# Fitting a minibinder to a bacterial heavy metal transport/detoxification protein

The surface covered by this 65-residue minibinder is a helix and its neighbouring loops on a bacterial heavy metal transport/detoxification protein. Small nonpolar side chains lie there among charged ones. All structures and binding effects described here are computed, not measured.

Target sequence: MSSHSGVQVKLADVHLCCQGCVDAVNTALMSVDGVDSGCDREKGTVTFTANDATTARMALDALAAAGFYGKSDNTQLTMRAVGDLPEGKVNSLKVSGIHNCCAPCCEAIKGAIATVDGVSGDTAKPRATTFEVTGNFSAAALIKAFNAAGFSARVE

Starting binder: NNKLYESLDWDEQFKFFHKELGISEETFNKILVENFDEWYEKKKKMSIEEFKKWGVKFLREKLNA

The predicted pose of the binder on its target:
């Protein structure tokens, strides 16, 4: 007998500006067995149901690895940081693993970068998932800005 | 005078230019991807009203090319 109970997570403020975003989210979640999901592009939400909390964690980590971030409605199952961050301010960082499939993705990425004190430039372009940010700025502040815009990224 | 440091988001841009030009979202995205540096720099430097006027002219030229 199938159970309808499971762990449901709703992520808000996910960057879902285009079909490419929706497709990438669906691909990431399909890689995790025991997950049923749906995207609402207009509202910027991703909802999934996982068989258990371990599977839900795997789904969240898969989304982060695919370059997405969202605010979870479940305080026990939230998005985790991807990779280590250098302490203090840096003059250059390579950003990778961010979802950047189209013009609105790239505009949102550049918009997030522009909110970071001390950034002097970036090389982000549409369809580039790896680019450089330069200046004298905090890596943690950059990641926070990406997360606020619905993106997850690694830096090095 | 307006101290706008923020620009139109994607939905606001598309709604405006679709209304003015009839451009589809797919075509709008394609043109912006192909001309991203110029489009982004203009959006960043201009007031919203100046950008809208420039953007209509820019897109009209690309649609007629």
């Amino acid at each position: 007998m199938s159970s309808h109970s499971g762990v449901q997570v709703k992520l808000a403020d996910v960057h879902l500006c285009c079909q490419g975003c929706v497709d990438a989210v669906n691909t990431a979640l399909m890689s995790v067995d025991g997950v049923d999901s749906g995207c609402d592009r207009e509202k910027g939400t991703v909802t999934f149901t996982a068989n258990d909390a371990t599977t839900a964690r795997m789904a969240l980590d898969a989304l982060a690895a695919a370059g997405f971030y969202g605010k979870s409605d479940n305080t026990q199952l939230t998005m985790r940081a991807v990779g280590d961050l250098p302490e203090g301010k840096v003059n250059s960082l390579k950003v990778s693993g961010i979802h950047n499939c189209c013009a609105p993705c790239c505009e949102a990425i550049k918009g997030a970068i522009a909110t970071v004190d001390g950034v002097s430039g970036d090389t982000a372009k549409p369809r580039a998932t790896t680019f450089e940010v330069t200046g004298n700025f905090s890596a943690a502040a950059l990641i926070k800005a990406f997360n606020a815009a619905g993106f997850s990224a690694r830096v090095e | 005078n307006n101290k706008l440091y923020e620009s139109l988001d994607w939905d606001e841009q598309f709604k405006f230019f679709h209304k003015e030009l009839g451009i589809s979202e797919e075509t709008f995205n394609k043109i912006l991807v192909e001309n991203f540096d110029e489009w982004y720099e203009k959006k960043k430097k201009m007031s919203i009203e100046e950008f809208k006027k420039w953007g209509v002219k820019f897109l009209r030229e690309k649609l007629n090319a």

The target helix presents Ala103, Pro104, Cys106, Glu107 and Lys110. One loop supplies Lys125, Pro126 and Arg127, and another Arg41 and Glu42. The binder approaches with its first two helices. Each variant is built on the best design so far, the incumbent, and compared with it.

## The target helix and the Arg41 loop

If the binder is mutated from tryptophan 10 to isoleucine and asparagine 29 to tryptophan, it is predicted to bind far less strongly. In the incumbent, Trp10 rests on target Ala103 and Pro104, while Asn29 hydrogen-bonds to the Ala103 backbone. The variant has no reliable pose. Lost packing or crowding at position 29 could each be responsible.

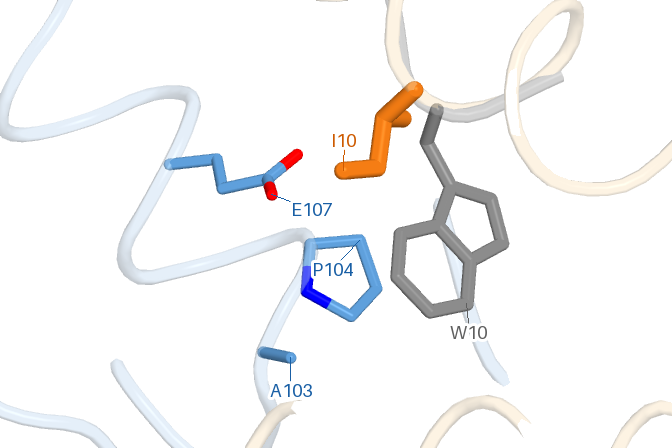
Tryptophan 10 to isoleucine, overlaid on the earlier pose near target Ala103, Pro104 and Glu107, with the old side chain gray, the new one orange and target residues blue. Dashes in these pictures mark polar contacts in a single prediction; only those that persist from model to model count as bonds in the text.

Glutamine 13 to isoleucine with glutamate 25 to glutamine should come out behind the incumbent. Gln13's hydrogen bond to target Glu107 and Glu25's salt bridge to target Arg41 both disappear. The binder shifts, letting its Trp10 and Asp11 take over those partners, but Asn29 and Val33 leave target Ala103. The substitute contacts apparently fall short.

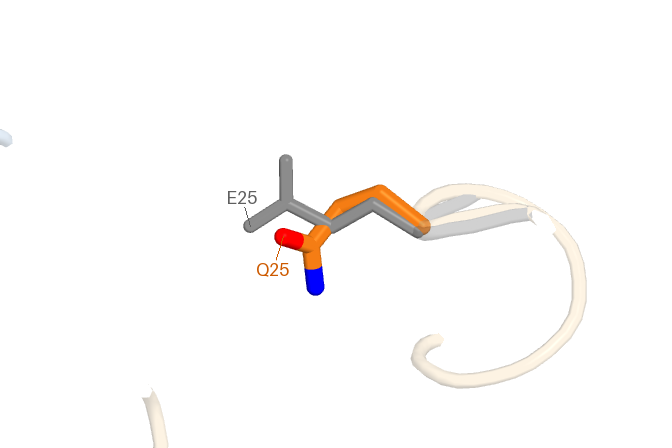
Glutamate 25 to glutamine, with the old binder laid onto the new pose and no target residue near enough to draw.

## The patch between the helix and Pro126

The variant with phenylalanine 36 to valine and lysine 43 to arginine loses predicted affinity. Binder Phe36 spans target Ala103, Cys106, Glu107, Lys110 and Pro126, and binder Lys43 pairs with Glu107. No dependable pose remains. Arginine preserves the charge while valine removes the ring, making valine the likelier cause.

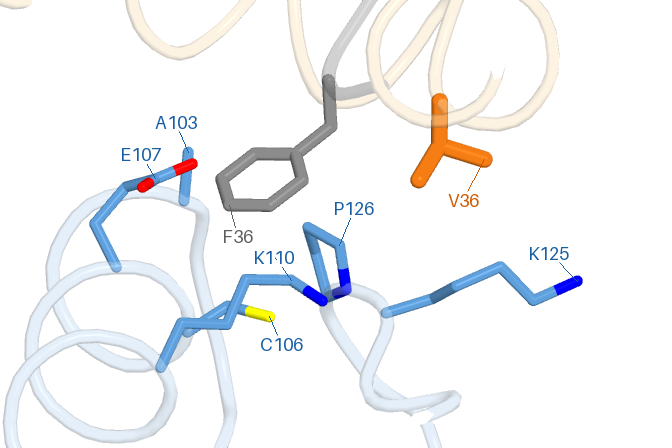
Phenylalanine 36 to valine, with target Ala103, Cys106, Glu107, Lys110 and Pro126.

With phenylalanine 36 to tyrosine and aspartate 37 to serine, the modelled binder underperforms the incumbent. Tyr36 keeps target Cys106, Lys110 and Pro126 but lets go of Ala103 and Glu107. Ser37 cannot replace the salt bridge to target Lys125. Either loss could matter.

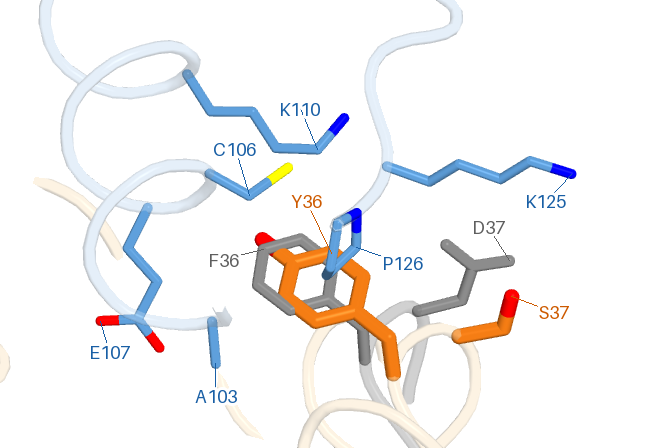
Phenylalanine 36 to tyrosine and aspartate 37 to serine, with target Cys106, Lys110, Lys125 and Pro126.

If glutamine 13 goes to aspartate and valine 33 to phenylalanine, weaker binding is expected. Asp13 puts a negative charge beside target Glu107, where there was a hydrogen bond, and probably repels it. Val33 touched target Cys102, Ala103 and Pro126, whereas Phe33 lies on Pro126 and Arg127. Binder Asn29 also loses its backbone hydrogen bond.

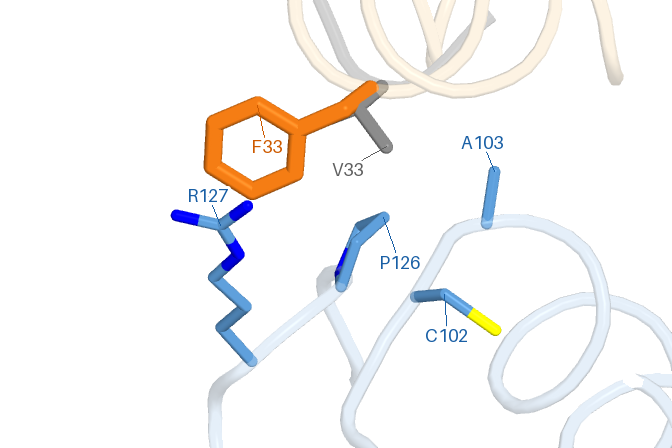
Valine 33 to phenylalanine, with target Cys102, Ala103, Pro126 and Arg127.

Tryptophan 10 to tyrosine with valine 33 to glutamate should fall behind the incumbent. The smaller Tyr10 holds target Pro104 but loses Ala103. Glu33 leaves target Cys102 and Ala103, packs against Pro126 and Arg127, and forms a salt bridge with the arginine. Binder Asn29 again loses its hydrogen bond, so the new bridge comes with a general retreat from Ala103.

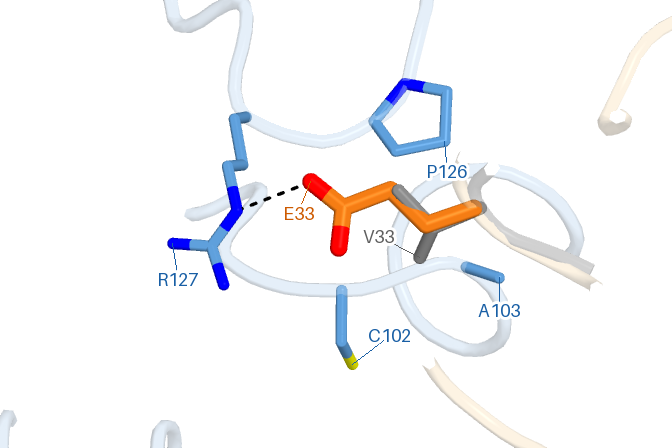
Valine 33 to glutamate, with target Cys102, Ala103, Pro126 and Arg127.

The variant with leucine 32 to glutamine and phenylalanine 36 to glutamate suffers a large drop in predicted affinity. Both original side chains cover target Ala103, and without them the model cannot place the binder reliably. Polar groups probably pay to shed water on this patch, and Glu36 could also repel target Glu107.

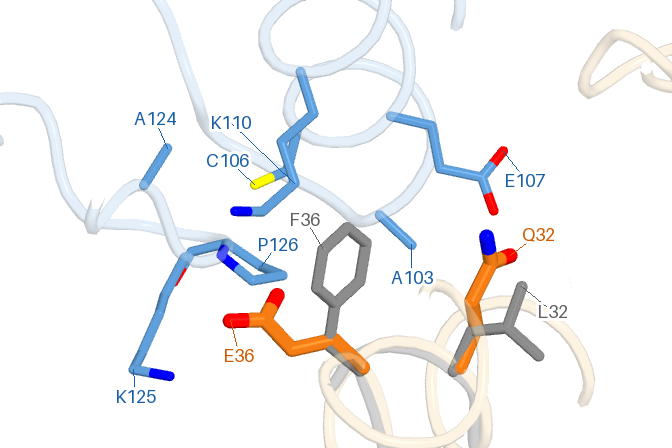
Phenylalanine 36 to glutamate and leucine 32 to glutamine, overlaid on the earlier pose near target Ala103, Cys106, Glu107 and Pro126.

## The binder's aromatic side chains

With phenylalanine 14 to tyrosine, the modelled binder performs much like the incumbent. Neither ring makes lasting contact with the target, so the added hydroxyl presumably has little to affect.

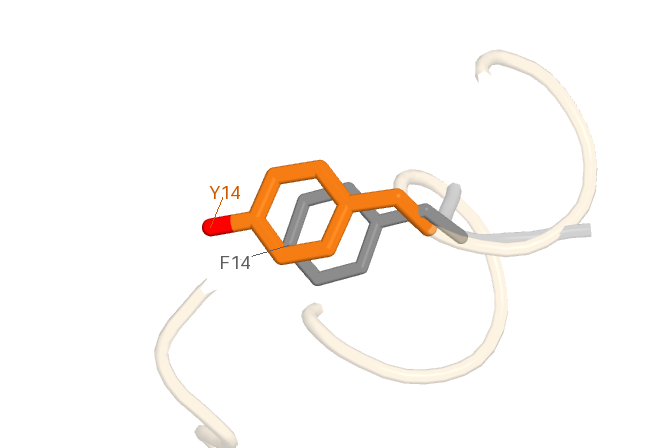
Phenylalanine 14 to tyrosine, with no target residue in drawing range.

If tryptophan 10 and phenylalanine 36 both go to tyrosine, the binder is predicted to bind less strongly. Each tyrosine lacked contact with target Ala103 in its earlier variant, and together they yield no trustworthy pose. Aromatic rings do not appear freely interchangeable here.

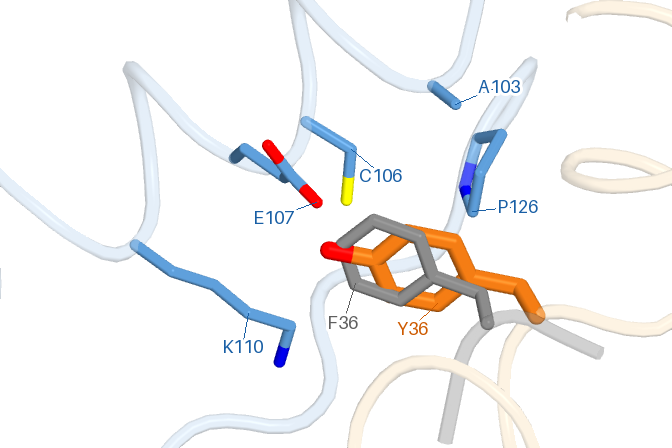
Phenylalanine 36 to tyrosine, with target Ala103, Cys106, Glu107, Lys110 and Pro126.

Tyrosine 40 to tryptophan should come out ahead of the incumbent. Tyr40 lies against target Lys110 alone, while Trp40 also reaches Glu107. Charged side chains have nonpolar stems, and the broader indole ring probably covers more of them. This variant becomes the incumbent.

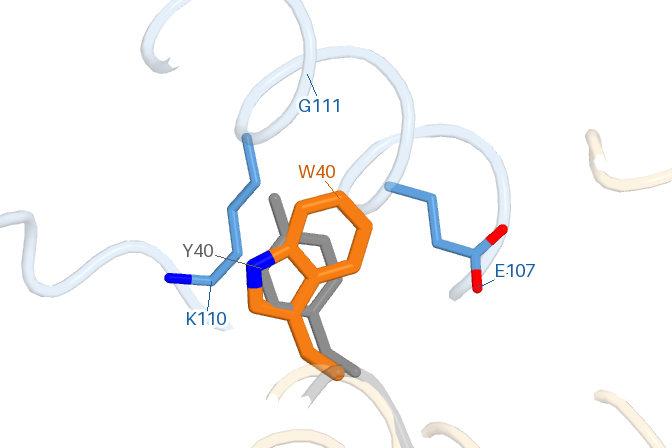
Tyrosine 40 to tryptophan, with target Glu107, Lys110 and Gly111.

## Along the binder's second helix

The asparagine 29 to tyrosine variant loses much of its predicted affinity. The hydrogen-bonding amide beside the target Ala103 backbone is gone, and no convincing pose emerges. A large ring probably does not fit so near the target's main chain, which could also explain the earlier variant containing Trp29.

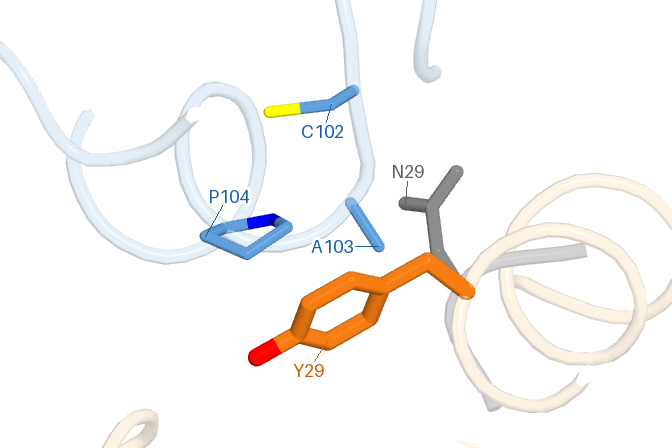
Asparagine 29 to tyrosine, with target Cys102, Ala103 and Pro104.

With aspartate 11 to lysine and valine 33 to glutamate, the modelled binder outperforms the incumbent. Glu33 again trades target Cys102 and Ala103 for Arg127 and its salt bridge, keeping Pro126. Position 11 has no stable contact before or after. Binder Trp10 moves from target Ala103 and Pro104 to His15 and Cys17, and binder Asn29 swaps its hydrogen bond for packing on Pro104.

Glu33 appeared earlier in a losing pair, so its value may depend on its companions, or Lys11 may supply the gain. Both mutations are carried forward.

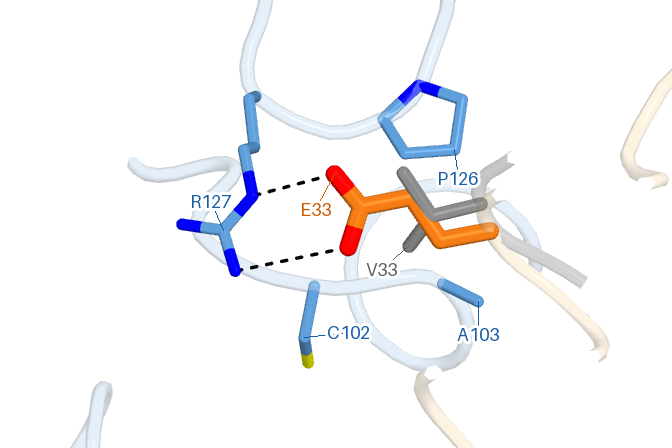
Valine 33 to glutamate, with target Cys102, Ala103, Pro126 and Arg127.

If leucine 32 goes to isoleucine and tryptophan 40 back to tyrosine, much weaker binding is expected. Ile32 still touches target Ala103. Trp40 by now covers target Glu107, Lys110 and Gly111, of which Tyr40 retains only Lys110. This agrees with the earlier preference for tryptophan, although isoleucine's branched shape may add to the cost.

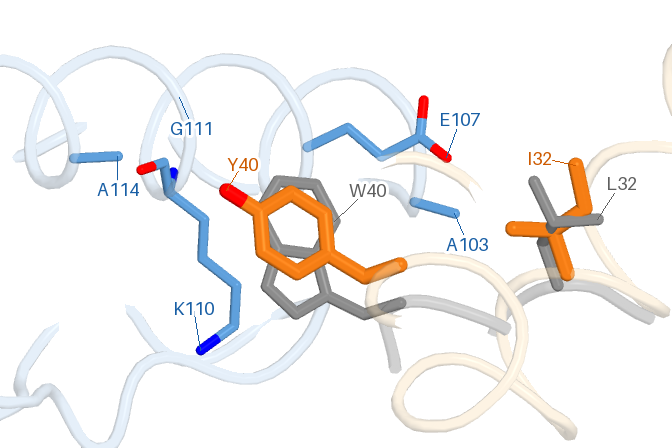
Tryptophan 40 to tyrosine and leucine 32 to isoleucine, with target Ala103, Glu107, Lys110 and Gly111.

## The binder's first helix and its surroundings

Leucine 4 to tyrosine with tryptophan 10 to isoleucine should finish ahead of the incumbent. Tyr4 grazes target Thr115, where leucine had no regular contact. Trp10 was lying on target His15, Cys17 and Ala108, while Ile10 settles on Pro104, Glu107 and Ala108. The compact side chain may fit the target helix better, though the two mutations are not separated. The result also suggests that Trp29 was the main problem in the first variant. Both mutations join the incumbent.

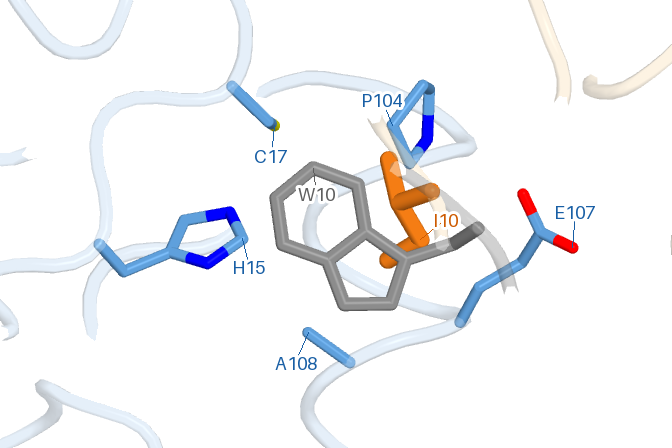
Tryptophan 10 to isoleucine, with target His15, Cys17, Pro104, Glu107 and Ala108.

The variant with phenylalanine 14 to tyrosine and valine 56 to isoleucine loses predicted affinity. Neither position holds the target before or after. Elsewhere, binder Leu32 leaves target Ala103 and binder Lys43 gains packing on Glu107. Since Tyr14 alone was neutral earlier, Ile56 in the third helix may act indirectly, but the contacts give no clear explanation.

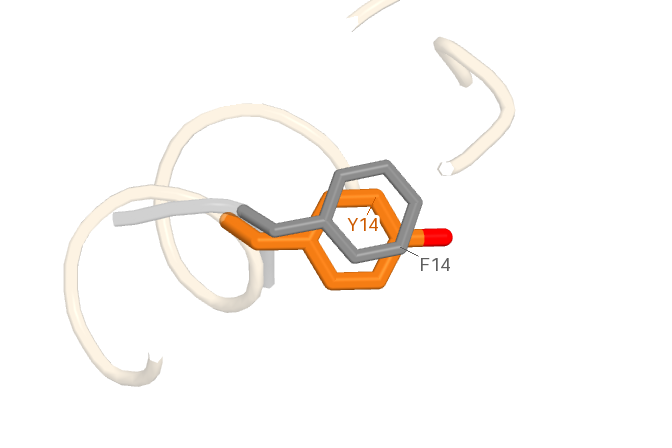
Phenylalanine 14 to tyrosine, with no target residue close enough to show.

## The polar contacts and the periphery

With glutamate 25 to arginine, the modelled binder falls far short of the incumbent. The salt bridge to target Arg41 becomes a meeting of like charges, and a new bridge to target Glu42 apparently cannot compensate. Binder Leu32 also loses target Ala103, and binder Trp39 loses a hydrogen bond to Glu107. This single mutation argues for keeping position 25 acidic.

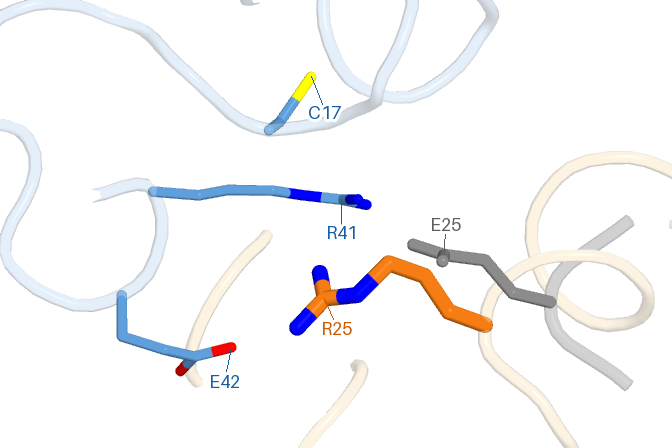
Glutamate 25 to arginine, with target Cys17, Arg41 and Glu42.

If tyrosine 5 goes to leucine and phenylalanine 14 to tyrosine, the binder is predicted to bind about as strongly. Position 5 exchanges a glancing touch on target Ala114 for one on Thr115, and position 14 stays out of contact. Binder Tyr4 gains target Gly111, while Ile10 loses Pro104 and Lys11 loses a hydrogen bond to the target Glu42 backbone. These changes seem minor or offsetting, and the incumbent stays.

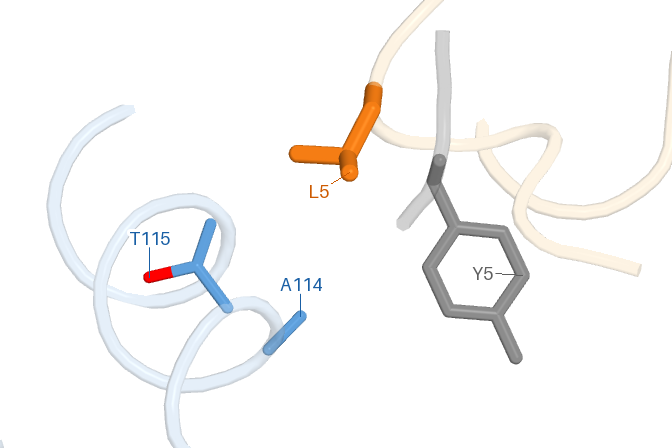
Tyrosine 5 to leucine, with target Ala114 and Thr115.

Lysine 15 to glutamate with lysine 43 to histidine should land far behind the incumbent. Binder position 15 loses its faint contact with target Glu42. His43, shorter and mostly neutral, offers target Glu107 a hydrogen bond in place of a salt bridge. Binder Leu32 and Trp39 lose their contacts too. Both mutations remove positive charge near target glutamates, a plausible shared cause.

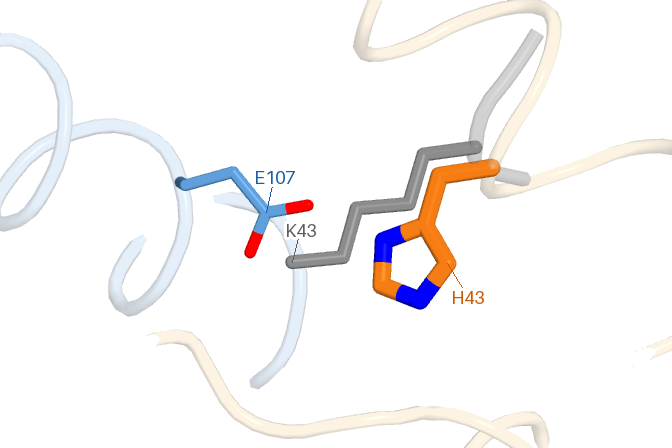
Lysine 43 to histidine, with target Glu107.

The variant with aspartate 9 to threonine and phenylalanine 14 to tyrosine roughly keeps its predicted affinity. Neither position engages the target in either form, which probably accounts for the tolerance. The incumbent is retained.

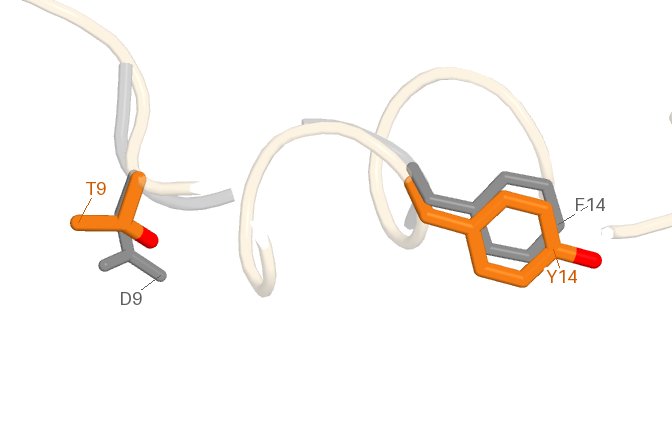
Aspartate 9 to threonine and phenylalanine 14 to tyrosine, with no target residue near enough to draw.

## The whole interface

The best design carries leucine 4 to tyrosine, tryptophan 10 to isoleucine, aspartate 11 to lysine, valine 33 to glutamate and tyrosine 40 to tryptophan. It is predicted to bind far better than the starting binder, with a confidently modelled interface.

Final binder: NNKYYESLDIKEQFKFFHKELGISEETFNKILEENFDEWWEKKKKMSIEEFKKWGVKFLREKLNA

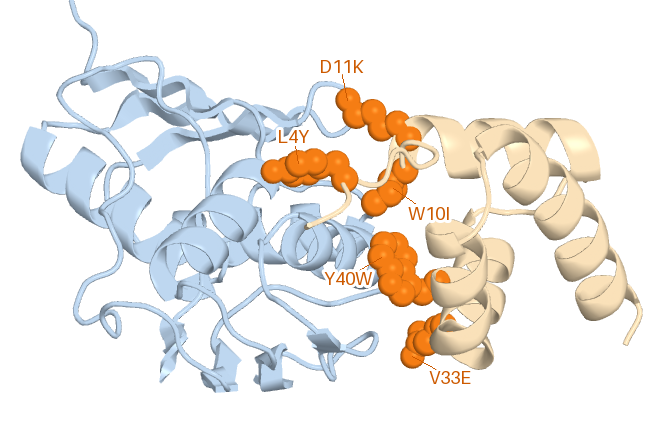
The final complex, with the target pale blue, the binder pale orange and the side chains that differ from the start as orange spheres.

The predictions favor a nonpolar centre on the binder: Phe36 between the target helix and Pro126, Leu32 on Ala103, and Ile10 against Pro104 and Ala108. Beside it, broad Trp40 covers target Glu107, Lys110 and Gly111, and has direct support from a single mutation.

Around that centre, they favor complementary polar groups. Binder Glu25, Glu33 and Asp37 meet target Arg41, Arg127 and Lys125 respectively, with the clearest evidence for Glu25. Target Glu107 takes a salt bridge from binder Lys43 and hydrogen bonds from Gln13 and Trp39, while binder Lys11 reaches the Glu42 backbone.

They disfavor large rings at binder position 29, a positive charge at 25 and, on evidence from paired mutations, an acid at 13, loss of the lysines at 15 and 43, and smaller or more polar replacements for Phe36. Positions 5, 9 and 14 appear tolerant of the changes tried, but offer no predicted gain.